# Shaping an antibody interface against RecO

The target is the bacterial DNA repair protein RecO: MKYQKLIGIIINRHVVKETDRFLTIYTLEEGKISVYARGVRSVKSKRGSQLDLFSHVRFELFEKNDRRTLTSVELIDGHHNSKTTLPNISRLFQIGELVDVLTAWHDPHPEVYDLLSAALANLSRFETPEYLYRFKKKLLDILGFGLPVIPSGIEGSQAIDDYIDTLVSRPLRAKINL

The starting antibody Fv, with each chain numbered sequentially: VH: EVQLQQSGPVLVKPGASVKISCKASGYSFTSSAMHWVRQSNGKSLEWIGRIVPRSGETSYKHNFKDKASLTVDKSSSTAYMELHSLTSEDSAVYYCARSPLGYWGQGTTLTVSS VL: QAVVTQESALTTSPGETVTLTCRSSTGAITAENSPNWVQEKPDHLFTGLIAGTSIKMPGVPARFSGSLIGDKAALTITGAQTEDEAIYFCALVYGRHLVFGGGTKLTVL

Predicted complex (target, then binder):
């Protein structure tokens, strides 16, 4: 049985029972992990508001039999400025999904954490299509997947999206839902 | 592209220590964990441990805790595995592999002969 | 201590679809076990094919895919080719530890 203190960004979540969630957190120390959060959907839960999608948090967990249960949380940044417009919300979901589908569980990539943290912190200040394109390029480079050769007559952004589709073997949900 | 170049084959006597190197190129060395794995004559692969180059944090399979020591040199993008108190049972081919196991070194043959 | 089990051998023919499986002694395999599939060809040539259940490594042929099927992880080769004759290892993550299966020898006749 083990207590741990970690820092990470919530990139996905799943409802469990009426009040609980499993959180997918991309952490600096442990990479992508799943953490059980009790009671976070209740009315007036302060922990619930700190654990919104894309929150940057410092947290403690208790691990027993490969199950991780959240014991405390400190909000570093909720990225609320980036959650005020539909285009920015769409870019948040795309960034989170890319990290989620391109990384293995329990596989720490500290430079992915750095990139994700910086991307979310600066999202509202850079409202051009080039921002997400640059994020994708950096993510692929960090992960060692390389970059595609851009075919004649194809935009760079389309070429990157086509390449990512070959790596994940299925359509990205954020791209489809928009 | 991504390459992991390991040091050459080693022949040693029982009781010796050996240090195997794995030089990485084609990616940011600190971006991924490095695993070490061995394959003994006709047997399955045994995971030895991993190291996270940015922090130096290590994890070992229980039976390798006192056998292996993993380190890195960030300035040369090189991972090292030192093997201690060698016996003939440690004769195997040893591999480094970049997490998540997509890219493997060519292997280093270790022969421990009395 | 977790044990990872694979078929010891399978035989297929060129053009056929074959599925290799991987089982955990601890229960059903989930995405958190991050199933990895690694190919060993002659002269100890190891190449990673699949990571994180279904992430295809760069340069891996389209005929290879990874999935979870029931309680197992699976590597499917759709339209096997003679060069696919190799040994295939499954590896599962348990926390910070990695456990390899015994490997499946695939013969393509």
């Amino acid at each position: 049985m083990k207590y741990q203190k970690l820092i990470g960004i919530i990139i996905n979540r799943h409802v469990v029972k009426e009040t609980d969630r499993f959180l997918t957190i991309y952490t600096l120390e442990e990479g992508k992990i799943s953490v059980y959060a009790r009671g976070v959907r209740s009315v007036k839960s302060k922990r619930g508001s700190q654990l919104d999608l894309f929150s940057h948090v410092r947290f403690e967990l208790f691990e027993k039999n490969d199950r991780r249960t959240l014991t405390s949380v400190e909000l570093i940044d909720g990225h609320h400025n980036s959650k005020t417009t539909l285009p920015n919300i769409s870019r948040l979901f795309q960034i989170g999904e890319l990290v989620d589908v391109l990384t293995a569980w329990h596989d720490p990539h500290p430079e992915v954490y750095d990139l994700l943290s910086a991307a979310l912190a600066n999202l509202s200040r850079f409202e051009t299509p080039e921002y997400l394109y640059r994020f994708k390029k950096k993510l692929l480079d960090i992960l060692g997947f390389g970059l595609p050769v851009i075919p004649s007559g194809i935009e760079g952004s389309q070429a990157i999206d086509d390449y990512i589709d070959t790596l994940v073997s299925r359509p990205l949900r954020a791209k489809i839902n928009l | 592209e991504v390459q992991l170049q390991q040091s050459g084959p080693v022949l040693v006597k029982p009781g010796a220590s050996v240090k195997i190197s794995c030089k990485a190129s084609g990616y940011s060395f600190t971006s991924s964990a490095m695993h070490w794995v061995r394959q003994s004559n006709g047997k399955s692969l045994e995971w030895i441990g991993r190291i996270v180059p940015r922090s130096g944090e290590t994890s070992y399979k229980h039976n390798f805790k006192d056998k292996a020591s993993l380190t890195v040199d960030k300035s040369s993008s090189t991972a090292y595995m030192e093997l201690h108190s060698l016996t003939s049972e440690d004769s195997a081919v040893y591999y480094c592999a970049r997490s998540p196991l997509g890219y493997w070194g060519q292997g280093t043959t270790l022969t421990v002969s009395s | 201590q977790a044990v990872v089990t694979q078929e010891s051998a399978l035989t297929t023919s060129p053009g056929e679809t074959v599925t290799l499986t991987c089982r955990s002694s601890t229960g059903a395999i989930t995405a958190e076990n991050s199933p990895n599939w690694v190919q060993e060809k002659p002269d100890h040539l190891f190449t990673g094919l699949i990571a994180g259940t279904s992430i295809k490594m760069p340069g891996v042929p389209a005929r290879f895919s990874g999935s979870l099927i029931g309680d197992k992880a699976a590597l499917t080769i759709t339209g096997a080719q003679t060069e696919d004759e190799a040994i295939y290892f499954c590896a599962l993550v348990y926390g910070r530890h990695l456990v390899f299966g015994g490997g499946t020898k695939l013969t393509v006749l």

All structures and binding effects here are computed estimates that still need confirming by experiment.

## The light-chain contacts and the surface around target H109

Round 1. Following light-chain I55L, the complex shows improved predicted binding. In CDR-L2, isoleucine rests against target L102 and T103. Leucine keeps L102 and trades T103 for target F145 and L167, so its shape probably fits this hydrophobic patch better. This variant becomes the working design.

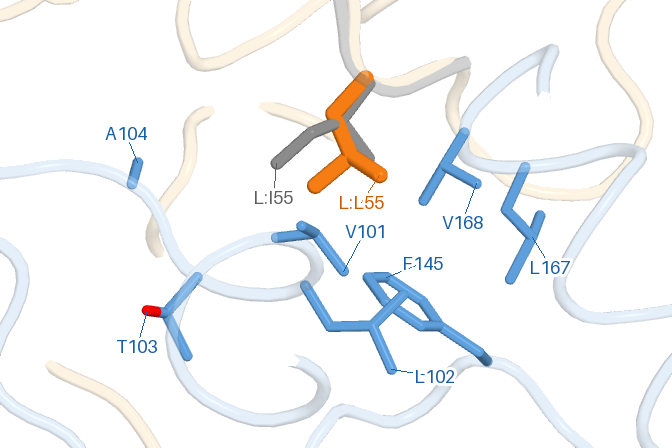
Light-chain I55L near target L102, T103, F145 and L167, with the old side chain gray, the new one orange and target residues blue. In every panel, a dashed line is a polar contact in that particular model; a bond that most other predictions lack is treated as absent in the text.

Round 2. All told, the variant with heavy-chain S32R and light-chain A31V and G95D is predicted to bind far more weakly. R32 keeps serine's hydrogen bond to target H109 and adds a salt bridge to target D107, while V31 engages target W105. However, heavy-chain T30 and S31 lose hydrogen bonds, and D95 puts negative charge near target E63 and D66. These costs may outweigh the gains.

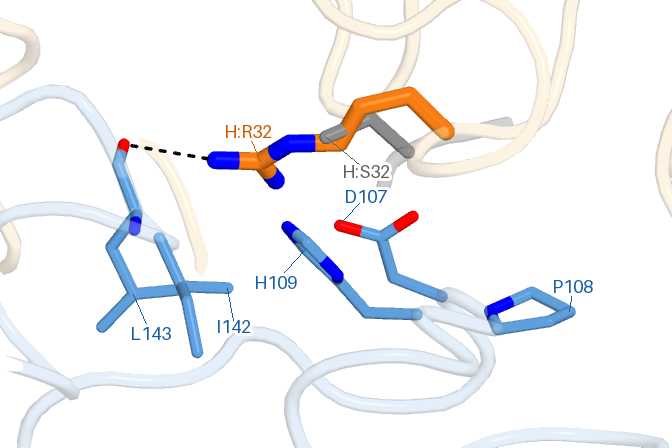
Heavy-chain S32R beside target D107, H109 and L143.

Round 3. In terms of predicted binding, light-chain E32G makes the antibody far inferior to the working design. This CDR-L1 glutamate hydrogen-bonds to target S34 and lies against target W105. Glycine has no side chain to do either job, and the variant cannot be placed reliably, which suggests the glutamate is an anchor.

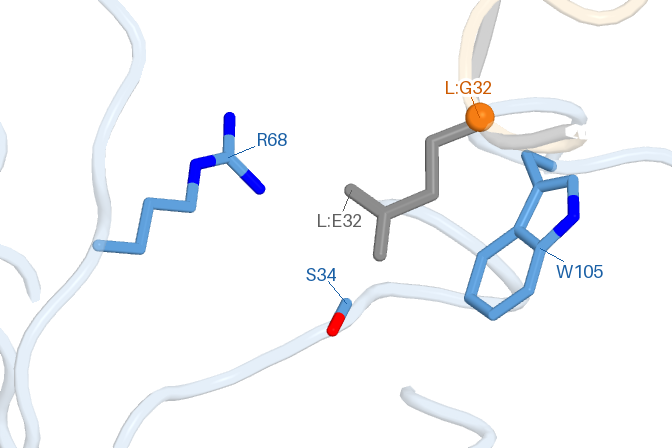
Light-chain E32G with target S34, R68 and W105.

## Around target W105, D107 and P110

Round 4. After heavy-chain R54Y, S55R and P100K, the antibody is expected to hold RecO more tightly than the working design does. In CDR-H2, Y54 stays against target P110 and replaces a salt bridge to target D114 with a hydrogen bond, while R55 newly reaches target L28.

In CDR-H3, proline only grazes the target. Lysine lays its hydrocarbon stem along target T103 and F145, forms a salt bridge with D107 and hydrogen-bonds to H109, as heavy-chain S99 and S32 give up their bonds to those residues. The three changes share the credit and are carried forward.

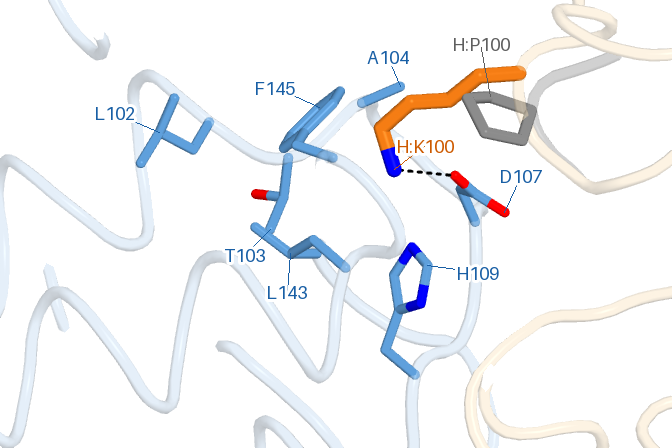
Heavy-chain P100K among target T103, D107, H109 and F145.

Round 5. Computed for heavy-chain R50V and K100F with light-chain S34W: much weaker binding. Valine and phenylalanine cannot supply the salt bridges from R50 to target E30 and from K100 to target D107. Bulky tryptophan replaces a serine that bonds to the backbone of target W105. No dependable structure emerges, so the cause stays open.

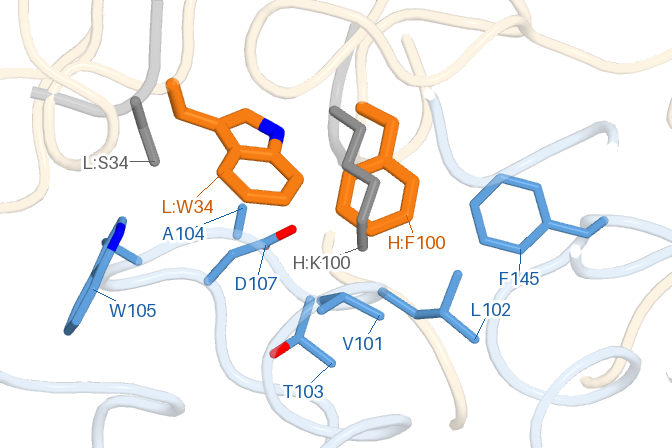
Heavy-chain K100F and light-chain S34W near target W105, D107 and F145.

Round 6. Following light-chain A31S and Y94F, modelled binding is essentially unchanged. Position 31 still only brushes target W105, and removing the tyrosine hydroxyl ends a marginal contact with target D66. Neither change is kept.

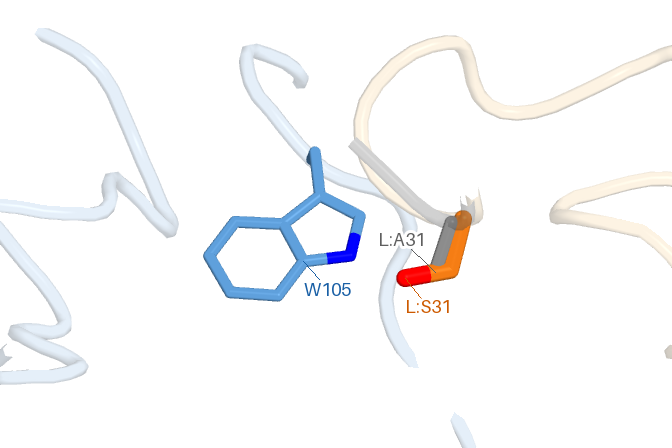
Light-chain A31S next to target W105.

Round 7. The heavy-chain Y54R and K100P variant is predicted to bind more weakly. R54 regains its salt bridge to target D114, but proline gives up lysine's contacts with target T103, D107, H109 and F145. Since heavy-chain R55 remains, the result points to Y54, K100 or both as useful, and both stay.

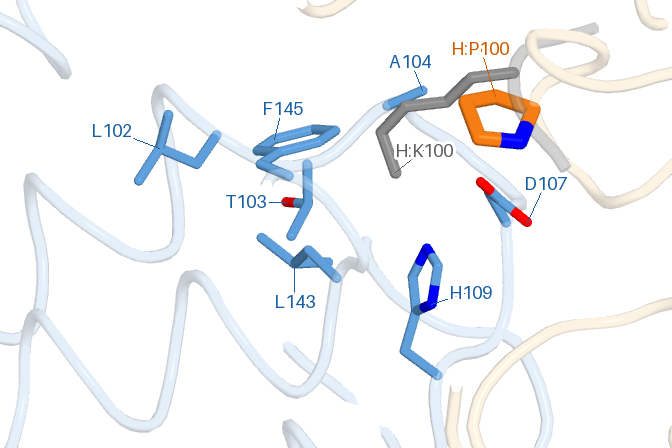
Heavy-chain K100P with target T103, D107, H109 and F145.

Round 8. For predicted binding, heavy-chain R50F puts the antibody on par with the working design. Phenylalanine loses the salt bridge to target E30 and the hydrogen bond to the backbone of target H106, yet still sits against target P108. Packing may matter more than charge here. The working design keeps arginine.

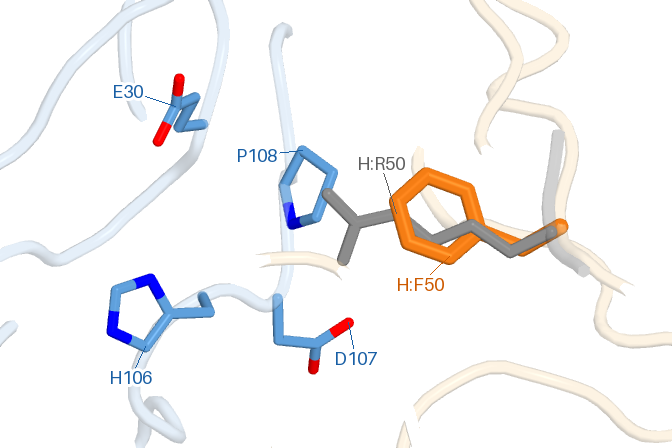
Heavy-chain R50F near target E30, H106 and P108.

## From target I142 across to L167

Round 9. After heavy-chain R98S and light-chain S54R, the modelled antibody holds on about as tightly as before. Serine drops arginine's hydrogen bond to the backbone of target G144, and light-chain R54 approaches the similarly charged target R170. Both look unfavorable, so the contacts do not explain the tie. Neither is adopted.

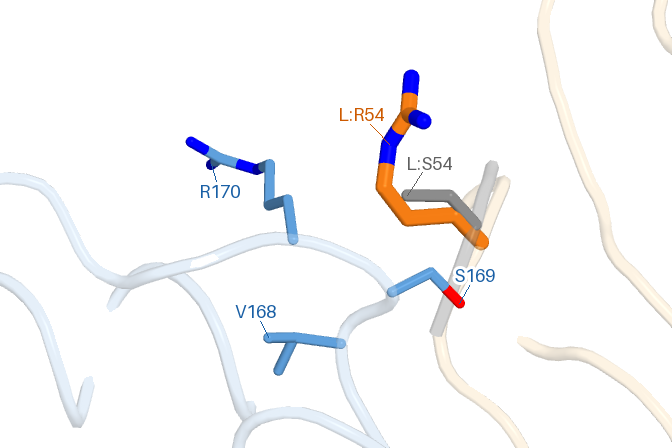
Light-chain S54R beside target V168, S169 and R170.

Round 10. Computed for light-chain A31P: about the same binding. Proline, like alanine, only skims target W105, so there is probably little to gain or lose. Alanine stays.

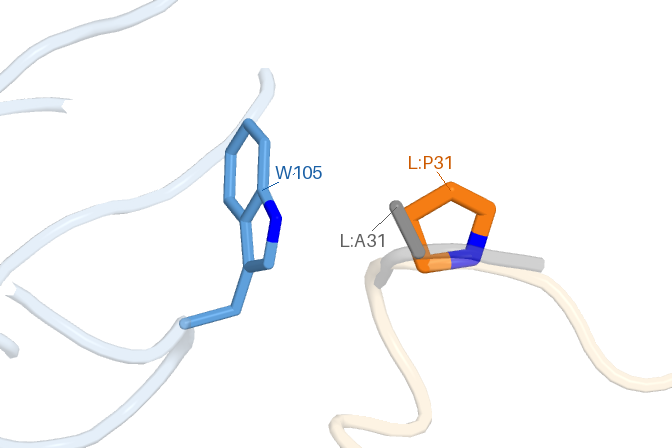
Light-chain A31P beside target W105.

Round 11. Following heavy-chain S32K and S99Y with light-chain G52A, predicted binding is severely impaired. The serines make only glancing contact, whereas K32 presses on target H109 and L143, and Y99 on target D107 and H109. A52 remains peripheral. Heavy-chain K100 loses its polar bonds to D107 and H109, suggesting that the larger neighbors crowd it out.

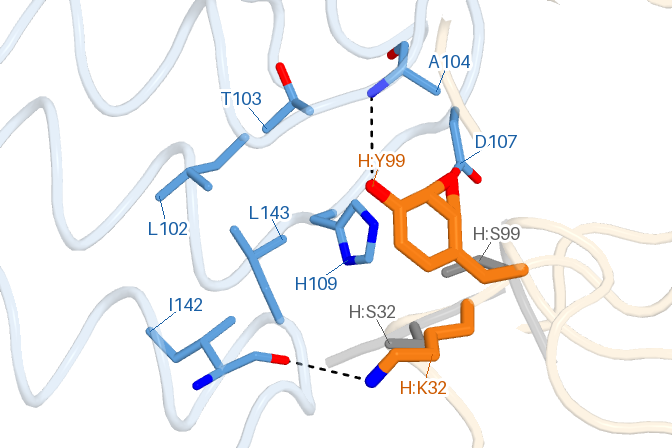
Heavy-chain S99Y and S32K around target D107, H109, I142 and L143.

Round 12. All told, the light-chain K56I and R96N variant is expected to bind much as the working design does, and it is set aside. Isoleucine preserves the packing and the backbone-to-backbone hydrogen bond with target L167. N96 loses salt bridges to target E30 and E63 and a hydrogen bond to target Q4, perhaps offset by less repulsion from target K2.

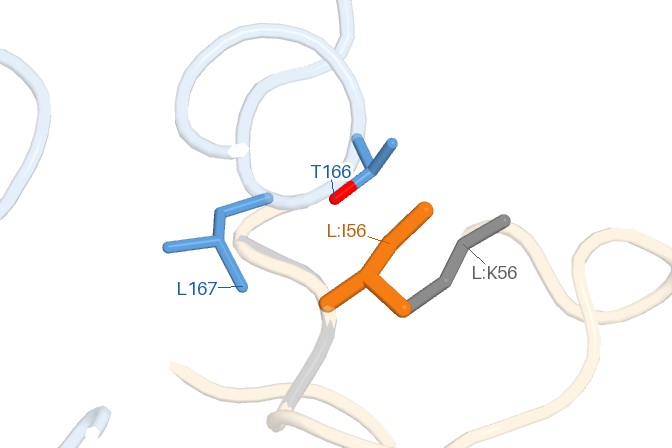
Light-chain K56I alongside target T166 and L167.

Round 13. In terms of computed binding, heavy-chain R50G and Y54E with light-chain K56R leave the antibody far behind the working design. Glycine loses arginine's contacts, including the packing on target P108 that phenylalanine preserves. E54 still meets target P110 but no longer bonds to target D114, a fellow acid. These losses plausibly outweigh R56's new hydrogen bond to the backbone of target T166.

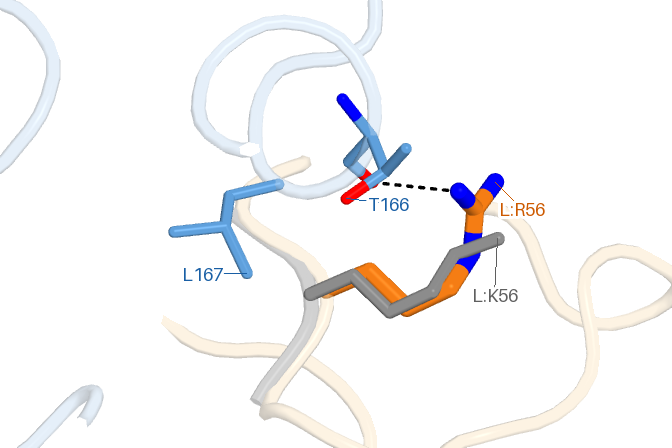
Light-chain K56R alongside target T166 and L167.

Round 14. After heavy-chain R50F and Y54L with light-chain L55F, the predicted hold on RecO is far looser. The variant's placement is uncertain, but R50F alone is tolerated, so suspicion falls on the other changes or the combination. L54 cannot make tyrosine's hydrogen bond to target D114, and F55 may be too bulky for leucine's place among target L102, F145, L167 and V168.

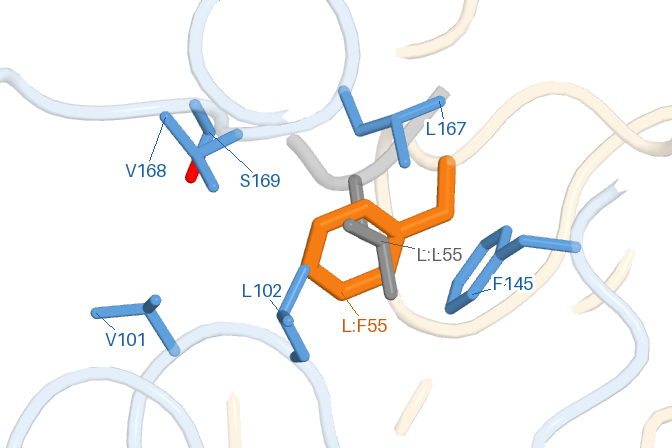
Light-chain L55F among target L102, F145, L167 and V168.

## The CDR-H1 and CDR-L1 edges

Round 15. Computed for heavy-chain S28R and light-chain A31L: tighter binding. Serine hardly reaches target E111, while the longer, positive arginine forms salt bridges with target E111 and D141. L31, like alanine, scarcely meets target W105. The contacts make arginine the likelier contributor, though it is not tested alone. Both changes are kept.

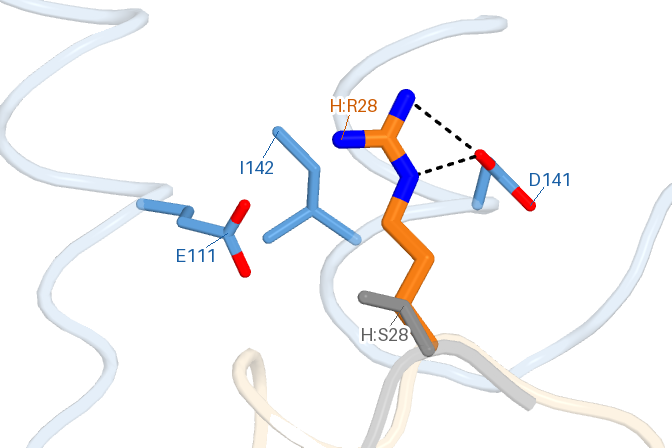
Heavy-chain S28R with target E111, D141 and I142.

## The whole interface

The best design combines heavy-chain S28R, R54Y, S55R and P100K with light-chain A31L and I55L. Its interface is confidently modelled, and its predicted binding is far better than the starting design's.

Its sequence: VH: EVQLQQSGPVLVKPGASVKISCKASGYRFTSSAMHWVRQSNGKSLEWIGRIVPYRGETSYKHNFKDKASLTVDKSSSTAYMELHSLTSEDSAVYYCARSKLGYWGQGTTLTVSS VL: QAVVTQESALTTSPGETVTLTCRSSTGAITLENSPNWVQEKPDHLFTGLIAGTSLKMPGVPARFSGSLIGDKAALTITGAQTEDEAIYFCALVYGRHLVFGGGTKLTVL

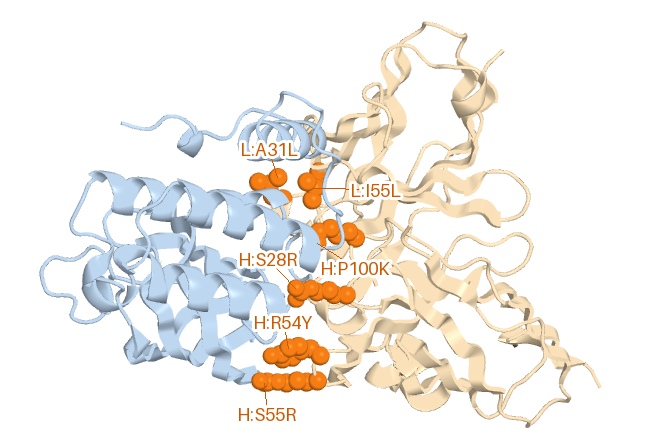
The final complex, with RecO pale blue, the antibody pale orange and side chains that differ from the start as orange spheres.

On the light chain, the predictions favor leucine at 55 for the hydrophobic patch around target L102 and L167, and glutamate at 32 facing target S34, R68 and W105. Single changes support both. Light-chain position 56 bonds through its backbone and appears less particular about its side chain.

On the heavy chain, where the evidence comes mostly from grouped changes, they favor long positive side chains that reach target acids: lysine at 100 for D107, and arginine at 28 for E111 and D141. They also favor tyrosine at 54 against target P110 and D114, and a residue at 50 large enough to cover target P108.

The predictions argue against glycine at light-chain 32. Less certainly, they disfavor small residues at heavy-chain 50, bulky ones at heavy-chain 32 and 99, loss of heavy-chain K100, an aromatic ring at light-chain 55, and an acid at light-chain 95 facing target E63 and D66.